# Fitting a helical minibinder to phosphoribosylglycinamide formyltransferase

This site on phosphoribosylglycinamide formyltransferase, an enzyme of purine biosynthesis, posed an awkward chemical problem. It consisted mostly of loops, in which charged side chains, glycines and nonpolar groups lay close together. A binder covering such a surface has to make up for the water it strips from the polar groups while also matching an irregular shape.

Target sequence: MKNLGILLSGRGSNFEAIARNVQAGEIPARIAVVISNLPAAPGLARAREMGFDARFIPSKGKEREAYDREVVAALKECQVDIVCLAGFMRVLSPYFVREFPNRILNIHPALLPAFPGMDAQKQALEYGVKLTGCTVHLVDEGVDRGPIVCQAVVPVLDDDTVESLSARILKEEHRIYAEAIRLLVEDRIRVEGRRVIPDQPGGGVAAGARERTVP

Starting design, a 71-residue minibinder: GPEEIVEEAKELMAKHPSIEKPEKVYNALEELVDEVWKYPKDSPEGKRLEKAIDAIEDLLEDHPEYFLAGL

Predicted structure:
């Protein structure tokens, strides 16, 4: 069974959705540790309340790689196989990325490469797009730059505010993040350059699993 | 340069929170990150950019109320 490590800095609504899917058996994995760089992060308190190993590792005043070495040490201690970023506000160092090659997931509330960075929902709304969405991607050394695992399209409605659009996107985020984690846990993908391609362990049965999110 | 980006970020975050959200500071962070990997890791330019990135991340951590409200 694969072990998940969750990193978050805030409320962690995607963490809570991942936790619910793990508990429901939709993600055949265990959440081994939840780490935050902020002691008051509501997601950290929620992780403790749900009975997970929840750790505060302070980042302020530390050189990036020095902090990341502490985090990687904790993840390795907990035998984490897959790292899931759930609103983690720090940019990972090259050291961190190299310790978990093709094993770090992030979610972004836009159809990458459109609207990278903060406030993607506001940017989409103000630009006037009719379709936006969310993207689950592997993490490399850039912000929002790794190979894409899956995406979901979300319509922008004529009467949307940033709040209503963000809520509609968030519902899809919760759904596709769980699917992307499941794909990694079940070894159902491989990476070729920037492309994430379906892959099956030898002799697998594929039929029923194809009715869900487009990867 | 990167020192000027840090000073601008500090000025933005010193303003009353009800006037300005931290999205401009995060955009500056992204700009620095996109720039840093154009240089060798141990180069003088790379080190300056890494230091600026660290400073902006520390600045954002001093304002956790934005994370509670927006995340």

All structures and binding effects described here were inferred by computation, and none was measured. Each variant was made from the running best, initially the starting design, and compared with it.

## Helix 3 and the binder's tail

With glutamate in place of Asp54, in the binder's helix 3, predicted affinity was maintained. The swap kept the negative charge and added one methylene. Neither design could be placed on the target with confidence, so there were no reliable contacts to compare, and Asp54 stayed.

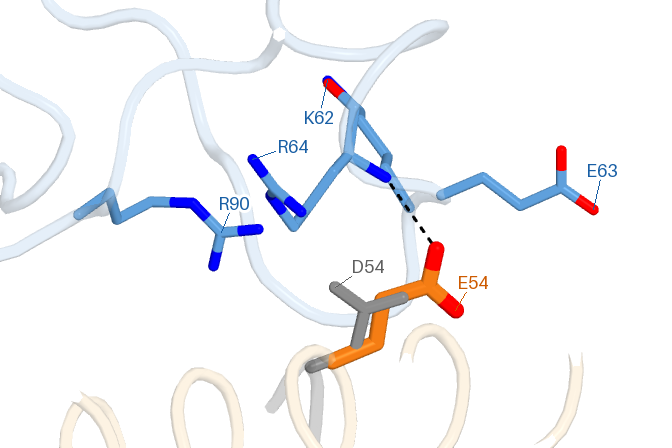
Glutamate in place of Asp54, with the old side chain in gray, the new one in orange, and target residues Lys62, Glu63, Arg64 and Arg90 in blue. Dashes in these pictures mark polar contacts in a single prediction; the text goes by what most predictions agree on, which may be fewer bonds.

The sequence containing isoleucine in place of Leu71 was predicted to bind about as tightly as the running best. This exchanged one nonpolar isomer for another at the tip of the binder's terminal loop. The binding mode remained uncertain, and the leucine was kept.

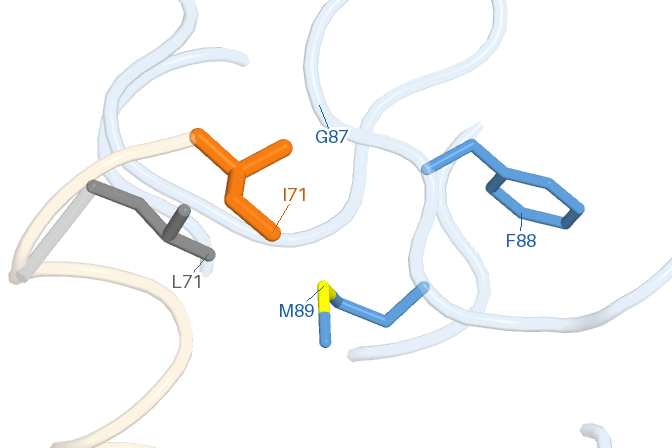
Isoleucine in place of Leu71 near target Gly87, Phe88 and Met89, with the old binder laid onto the new pose.

Against the same baseline, aspartate in place of Glu57 together with lysine in place of Asp58 lowered predicted affinity. One swap shortened an acid on helix 3 and the other reversed its neighbor's charge. With two changes and no dependable model of the complex, neither could be singled out, and both were dropped.

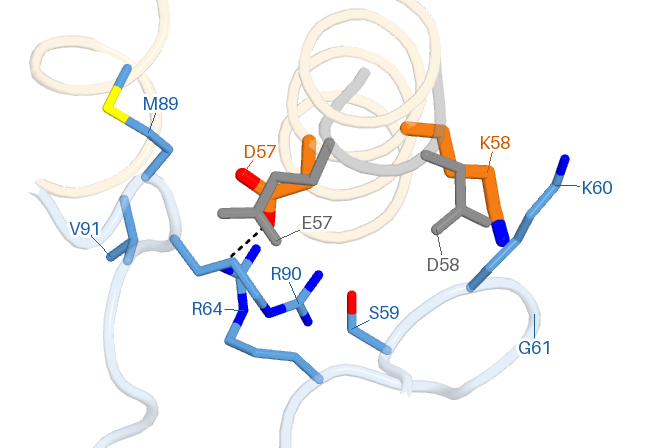
Aspartate in place of Glu57 and lysine in place of Asp58, with target residues including Lys60, Gly61, Arg64 and Arg90.

For the variant with glutamate in place of Ile53, computed binding was weaker than that of the running best. A charge at a formerly nonpolar position on helix 3 may have been costly to bury, but the binder's placement was too uncertain to confirm that. Ile53 stayed.

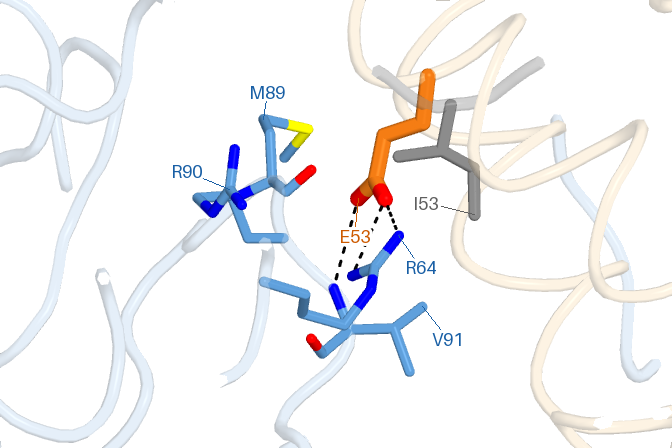
Glutamate in place of Ile53 near target Arg64, Met89, Arg90 and Val91, with the old binder superimposed on the new pose.

## Helix 2 and the far end of helix 3

Predicted affinity decreased with isoleucine in place of Tyr26. Helix 2 gave up an aromatic ring and a hydroxyl for a smaller, branched side chain. Lost packing surface was a plausible cause, although neither design offered trustworthy contacts, and the tyrosine was retained.

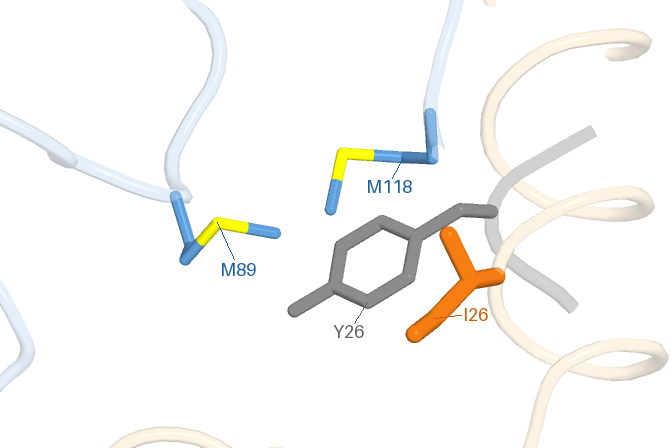
Isoleucine in place of Tyr26, shown with target Met89 and Met118.

The sequence containing lysine in place of Asp62 was also expected to bind more loosely. This reversed a charge late in helix 3, which might have been unwelcome at a site with so many arginines and lysines. The geometry was still unresolved, leaving that as a guess, and Asp62 stayed.

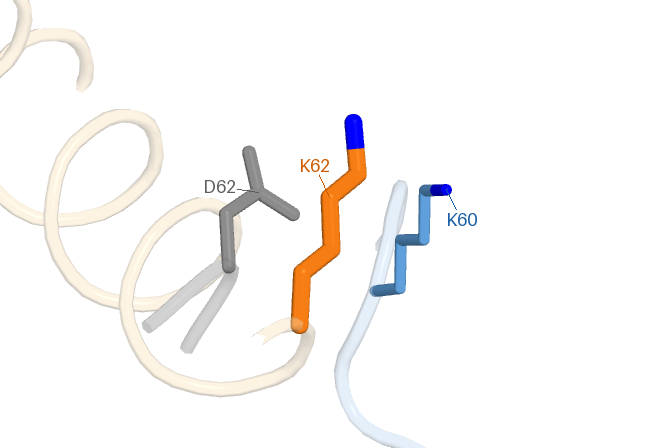
Lysine in place of Asp62, shown with target Lys60.

Relative to the running best, isoleucine in place of Glu30 raised predicted affinity greatly. For the first time the binder took up a well-defined position, with Ile30 on helix 2 resting against target Val143. The likely explanation was that a carboxylate beside valine would lose water without gaining a polar partner, whereas isoleucine could bury hydrocarbon against hydrocarbon. This variant became the running best.

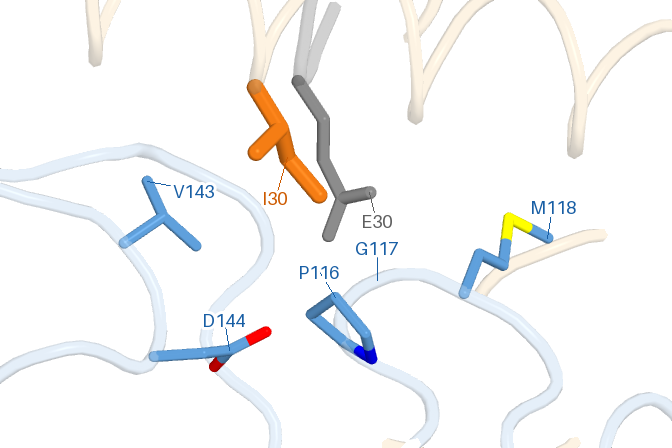
Isoleucine in place of Glu30, among target Pro116, Gly117, Met118, Val143 and Asp144.

The variant with tryptophan in place of Ile30 had weaker modelled binding than the new running best. The indole still met target Val143 and also reached Gly117, while binder Phe67 picked up target Leu38. However, binder Tyr26 lost its contact with target Gly117, and binder Ile53 came away from target Arg64.

The large ring apparently took up room at the expense of other packing. Even the separation of two like charges, binder Lys41 and target Arg69, did not compensate, and Ile30 stayed.

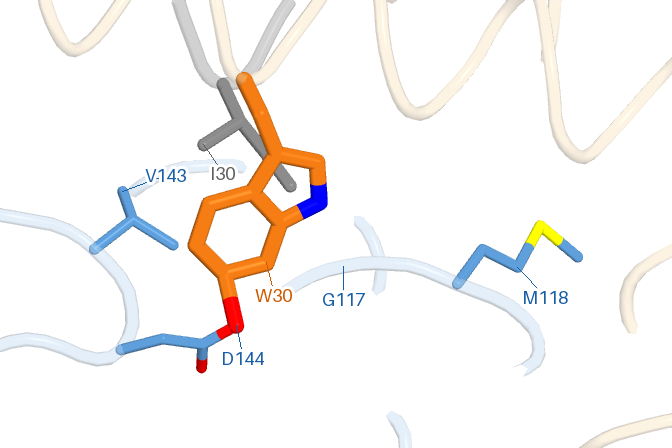
Tryptophan in place of Ile30, among target Gly117, Met118, Val143 and Asp144.

## Helix 4 and the target's Met118

Computed affinity held roughly steady with isoleucine in place of Tyr66. The tyrosine, on helix 4, had made no lasting contact with the target. Isoleucine leaned against target Met118, and binder Glu61 gained packing against target Ser59. These added contacts brought no clear benefit, so Tyr66 was kept.

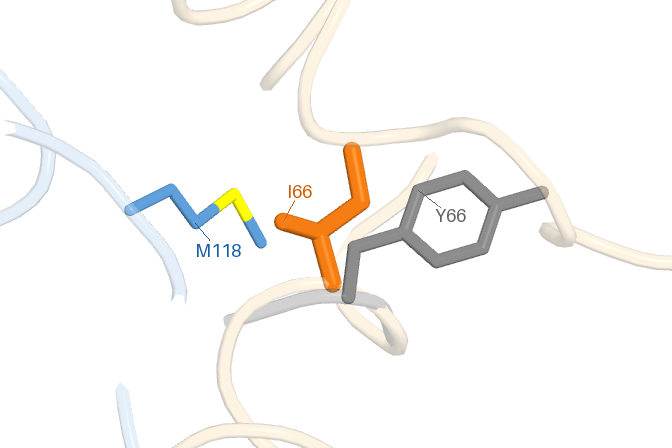
Isoleucine in place of Tyr66, beside target Met118.

## Helix 3 along the target's Arg64 and Arg90

The sequence containing histidine in place of Glu57 was predicted to bind more tightly. Glutamate had lain against target Arg90, forming a salt bridge with it and a hydrogen bond to the backbone of target Val91. Histidine kept the backbone bond, replaced the salt bridge with a hydrogen bond, and fitted against target Arg64, Arg90 and Val91. Binder Lys41 also no longer sat close to target Arg69.

A ring that could both pack and hydrogen-bond seemed to be worth more here than a negative charge, even beside arginines. His57 was carried forward.

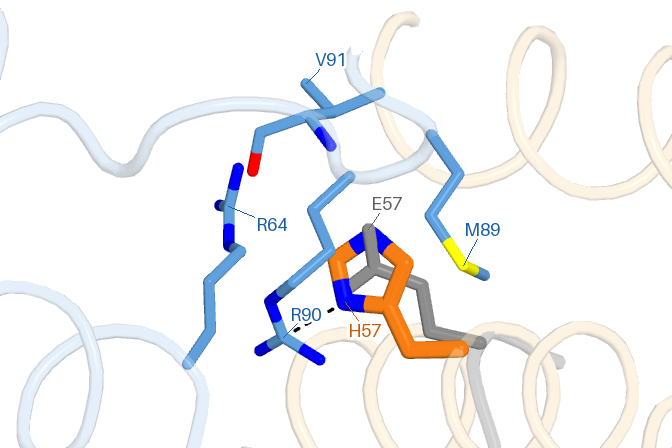
Histidine in place of Glu57, with target Arg64, Met89, Arg90 and Val91.

With that design as the baseline, histidine in place of Leu60 plus asparagine in place of Glu61 lowered predicted affinity sharply. Leu60 had rested on target Met89. Glu61 had formed a salt bridge with target Arg90 and hydrogen bonds to target Asn37, Ser59 and the Lys60 backbone, while lying against Leu38, Ser59 and Met89.

After the swaps, the binder could no longer be positioned reliably. A shorter, neutral asparagine probably could not sustain that network, and histidine may have suited the methionine poorly, but the two effects could not be separated. Neither swap was kept.

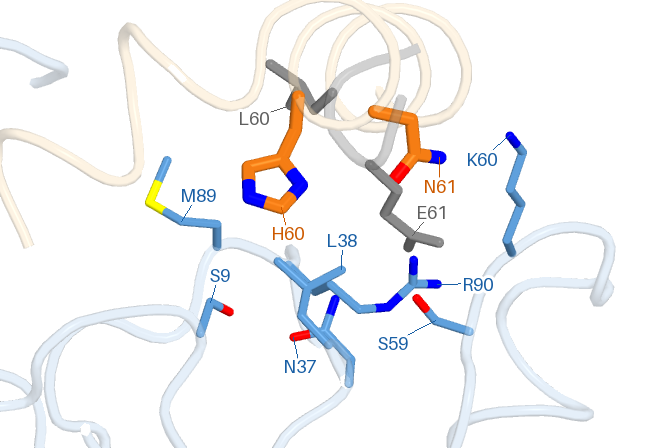
Histidine in place of Leu60 and asparagine in place of Glu61, with target residues including Asn37, Ser59, Lys60, Met89 and Arg90.

For the variant with tyrosine in place of Glu50, modelled binding was far weaker than that of the running best. Glu50, on helix 3, had formed a salt bridge with target Arg64, whereas tyrosine only grazed that arginine and target Pro94. Binder His57 also lost its hydrogen bond to target Arg90 and its packing against Val91, and binder Glu61 left target Leu38.

A new contact between binder Leu68 and target Ala40 did not make up the difference. The salt bridge may have helped hold the whole helix in register, and Glu50 stayed.

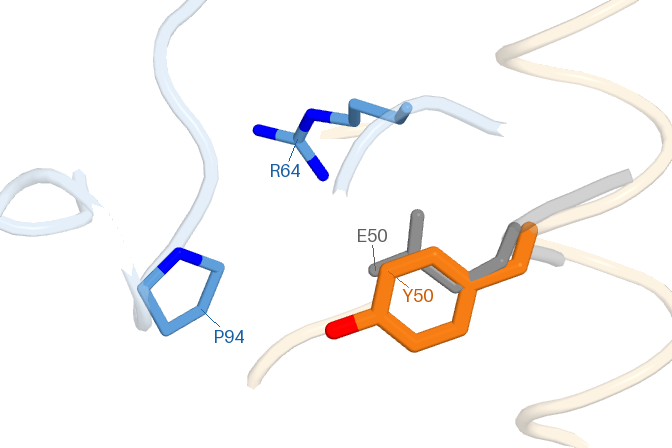
Tyrosine in place of Glu50, near target Arg64 and Pro94.

## Helices 2 and 3 around the target's Val91 and Val143

Predicted affinity increased greatly with alanine in place of Pro22 and methionine in place of Trp37, at opposite ends of helix 2. Proline had touched target Met118, while alanine had no consistent partner. Tryptophan had lain against target Glu141 and hydrogen-bonded to its backbone; methionine gave up the bond but contacted both Glu141 and Gly142.

The contacts alone did not explain so large a gain. Alanine may have favored the helix, or flexible methionine may have fitted the target loop more easily. Neither was tested alone, and both entered the running best.

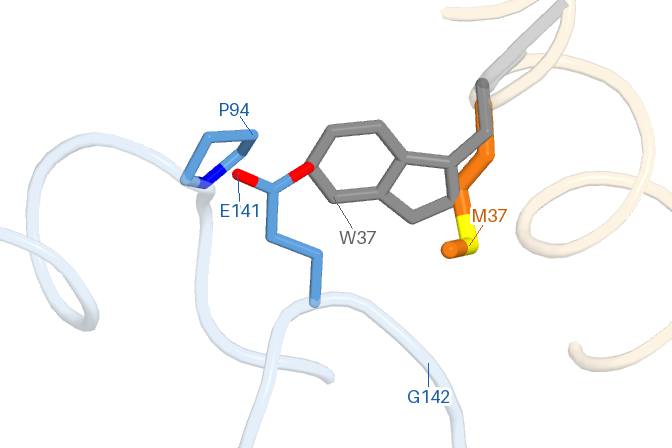
Methionine in place of Trp37, with target Pro94, Glu141 and Gly142.

The sequence containing phenylalanine in place of His57 was computed to bind more loosely. Phenylalanine met the same target residues, Arg64, Arg90 and Val91, but could not make histidine's hydrogen bonds to Arg90 and the Val91 backbone. Binder Leu29 also lost contact with target Val91. Taken with the earlier glutamate comparison, this suggested that the position needed packing and polar bonding together. His57 stayed.

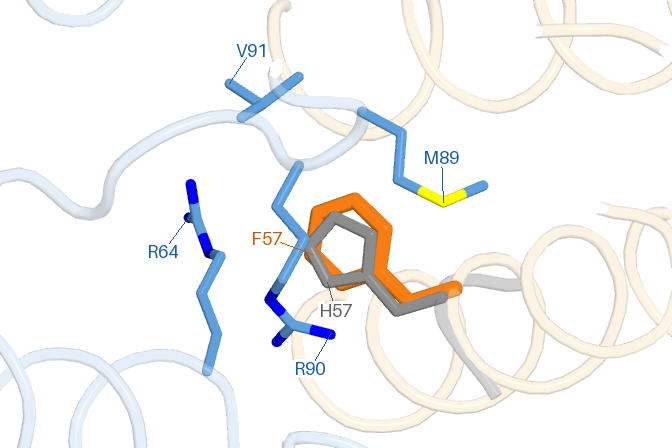
Phenylalanine in place of His57, with target Arg64, Met89, Arg90 and Val91.

Methionine in place of Ile30 kept predicted affinity at about the level of the running best. It preserved the contact with target Val143 and added Gly117, while binder Met37 slipped off target Gly142. The position thus appeared to accept a medium-sized nonpolar side chain of either shape more readily than an acid or a bulky indole. Ile30 was retained.

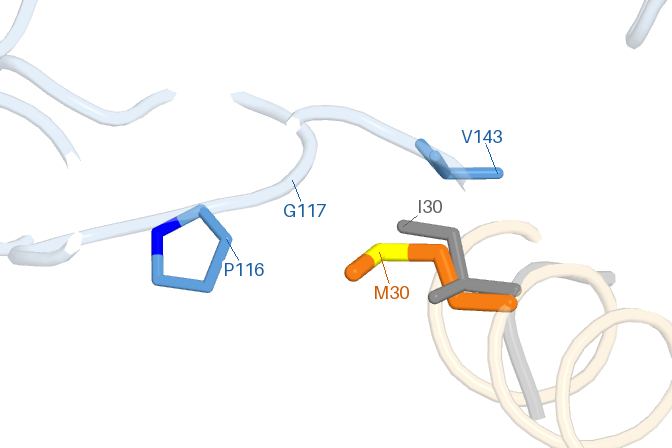
Methionine in place of Ile30, near target Pro116, Gly117 and Val143.

## Around the target's Met89

The variant with tyrosine in place of Leu68 was on par with the running best in modelled binding. Leucine, on helix 4, had sat against target Ser9 and Gly10. Tyrosine kept Ser9 and exchanged Gly10 for target Leu38 and Met89. That looked like an even trade of packing surfaces, and Leu68 stayed.

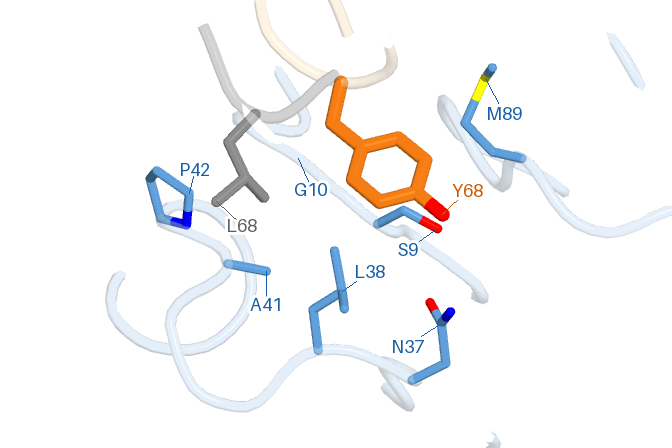
Tyrosine in place of Leu68, with target residues including Ser9, Gly10, Leu38 and Met89.

With isoleucine in place of Leu60, predicted affinity increased. In the running best, this helix 3 leucine only brushed target Met89, whereas isoleucine settled against it. Moving the branch nearer the backbone probably improved the fit. A salt bridge also appeared between binder Glu20 and target Lys122, so the benefit may not have been entirely local. The swap was kept.

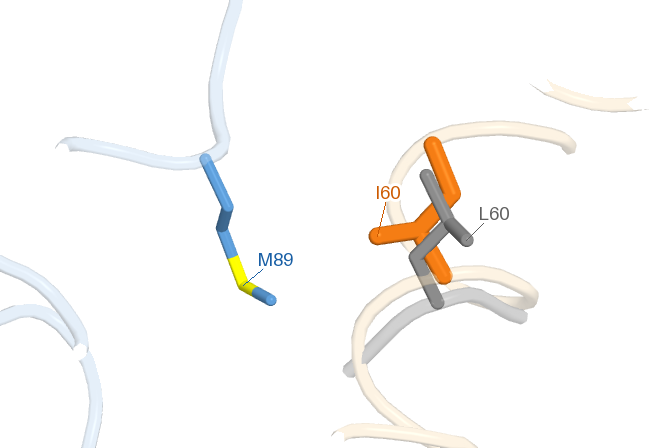
Isoleucine in place of Leu60, beside target Met89.

## The whole interface

That last variant was the best overall, with a confidently modelled interface and far better predicted binding than the start. It differed from the starting design by carrying Ala22, Ile30, Met37, His57 and Ile60.

Final sequence: GPEEIVEEAKELMAKHPSIEKAEKVYNALIELVDEVMKYPKDSPEGKRLEKAIDAIHDLIEDHPEYFLAGL

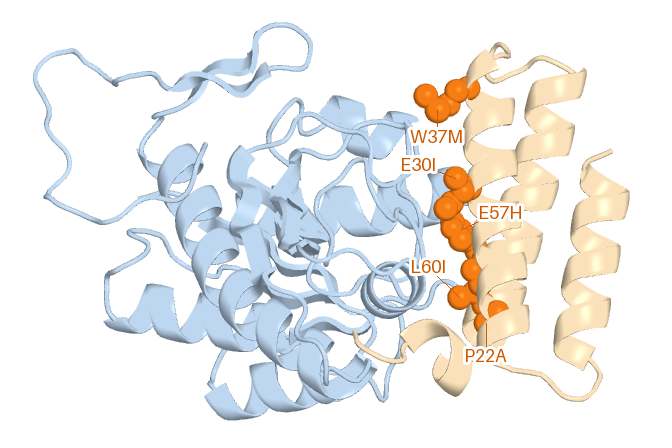
The whole final complex, with the target in pale blue, the binder in pale orange, and the side chains that differ from the start as orange spheres.

The predictions favored medium-sized nonpolar side chains opposite the target's nonpolar ones: isoleucine or methionine at binder position 30 against target Val143, and isoleucine at position 60 against target Met89. They also favored Ala22 and Met37 on helix 2, though only the pair was assessed. In the final model, binder Tyr26 covered target Gly117 and Met118, binder Leu29 and Val33 met target Val91, and binder Ile53 lay against target Arg64.

Along helix 3, the predictions favored specific polar partners. These included an acid at position 50 for target Arg64, and histidine at 57 to pack while hydrogen-bonding to target Arg90 and the Val91 backbone. Less direct evidence supported keeping binder Asp58, Glu61 and Asp62 along the target loop from Ser59 to Gly61.

The choices to avoid, by the same predictions, were glutamate or tryptophan at binder position 30, isoleucine at 26, tyrosine at 50, glutamate at 53, phenylalanine at 57 and lysine at 62, along with the pairs Asp57 with Lys58 and His60 with Asn61. The swaps tried on helix 4 changed little. Overall, the models favored close nonpolar packing that left the polar contacts of helix 3 in place.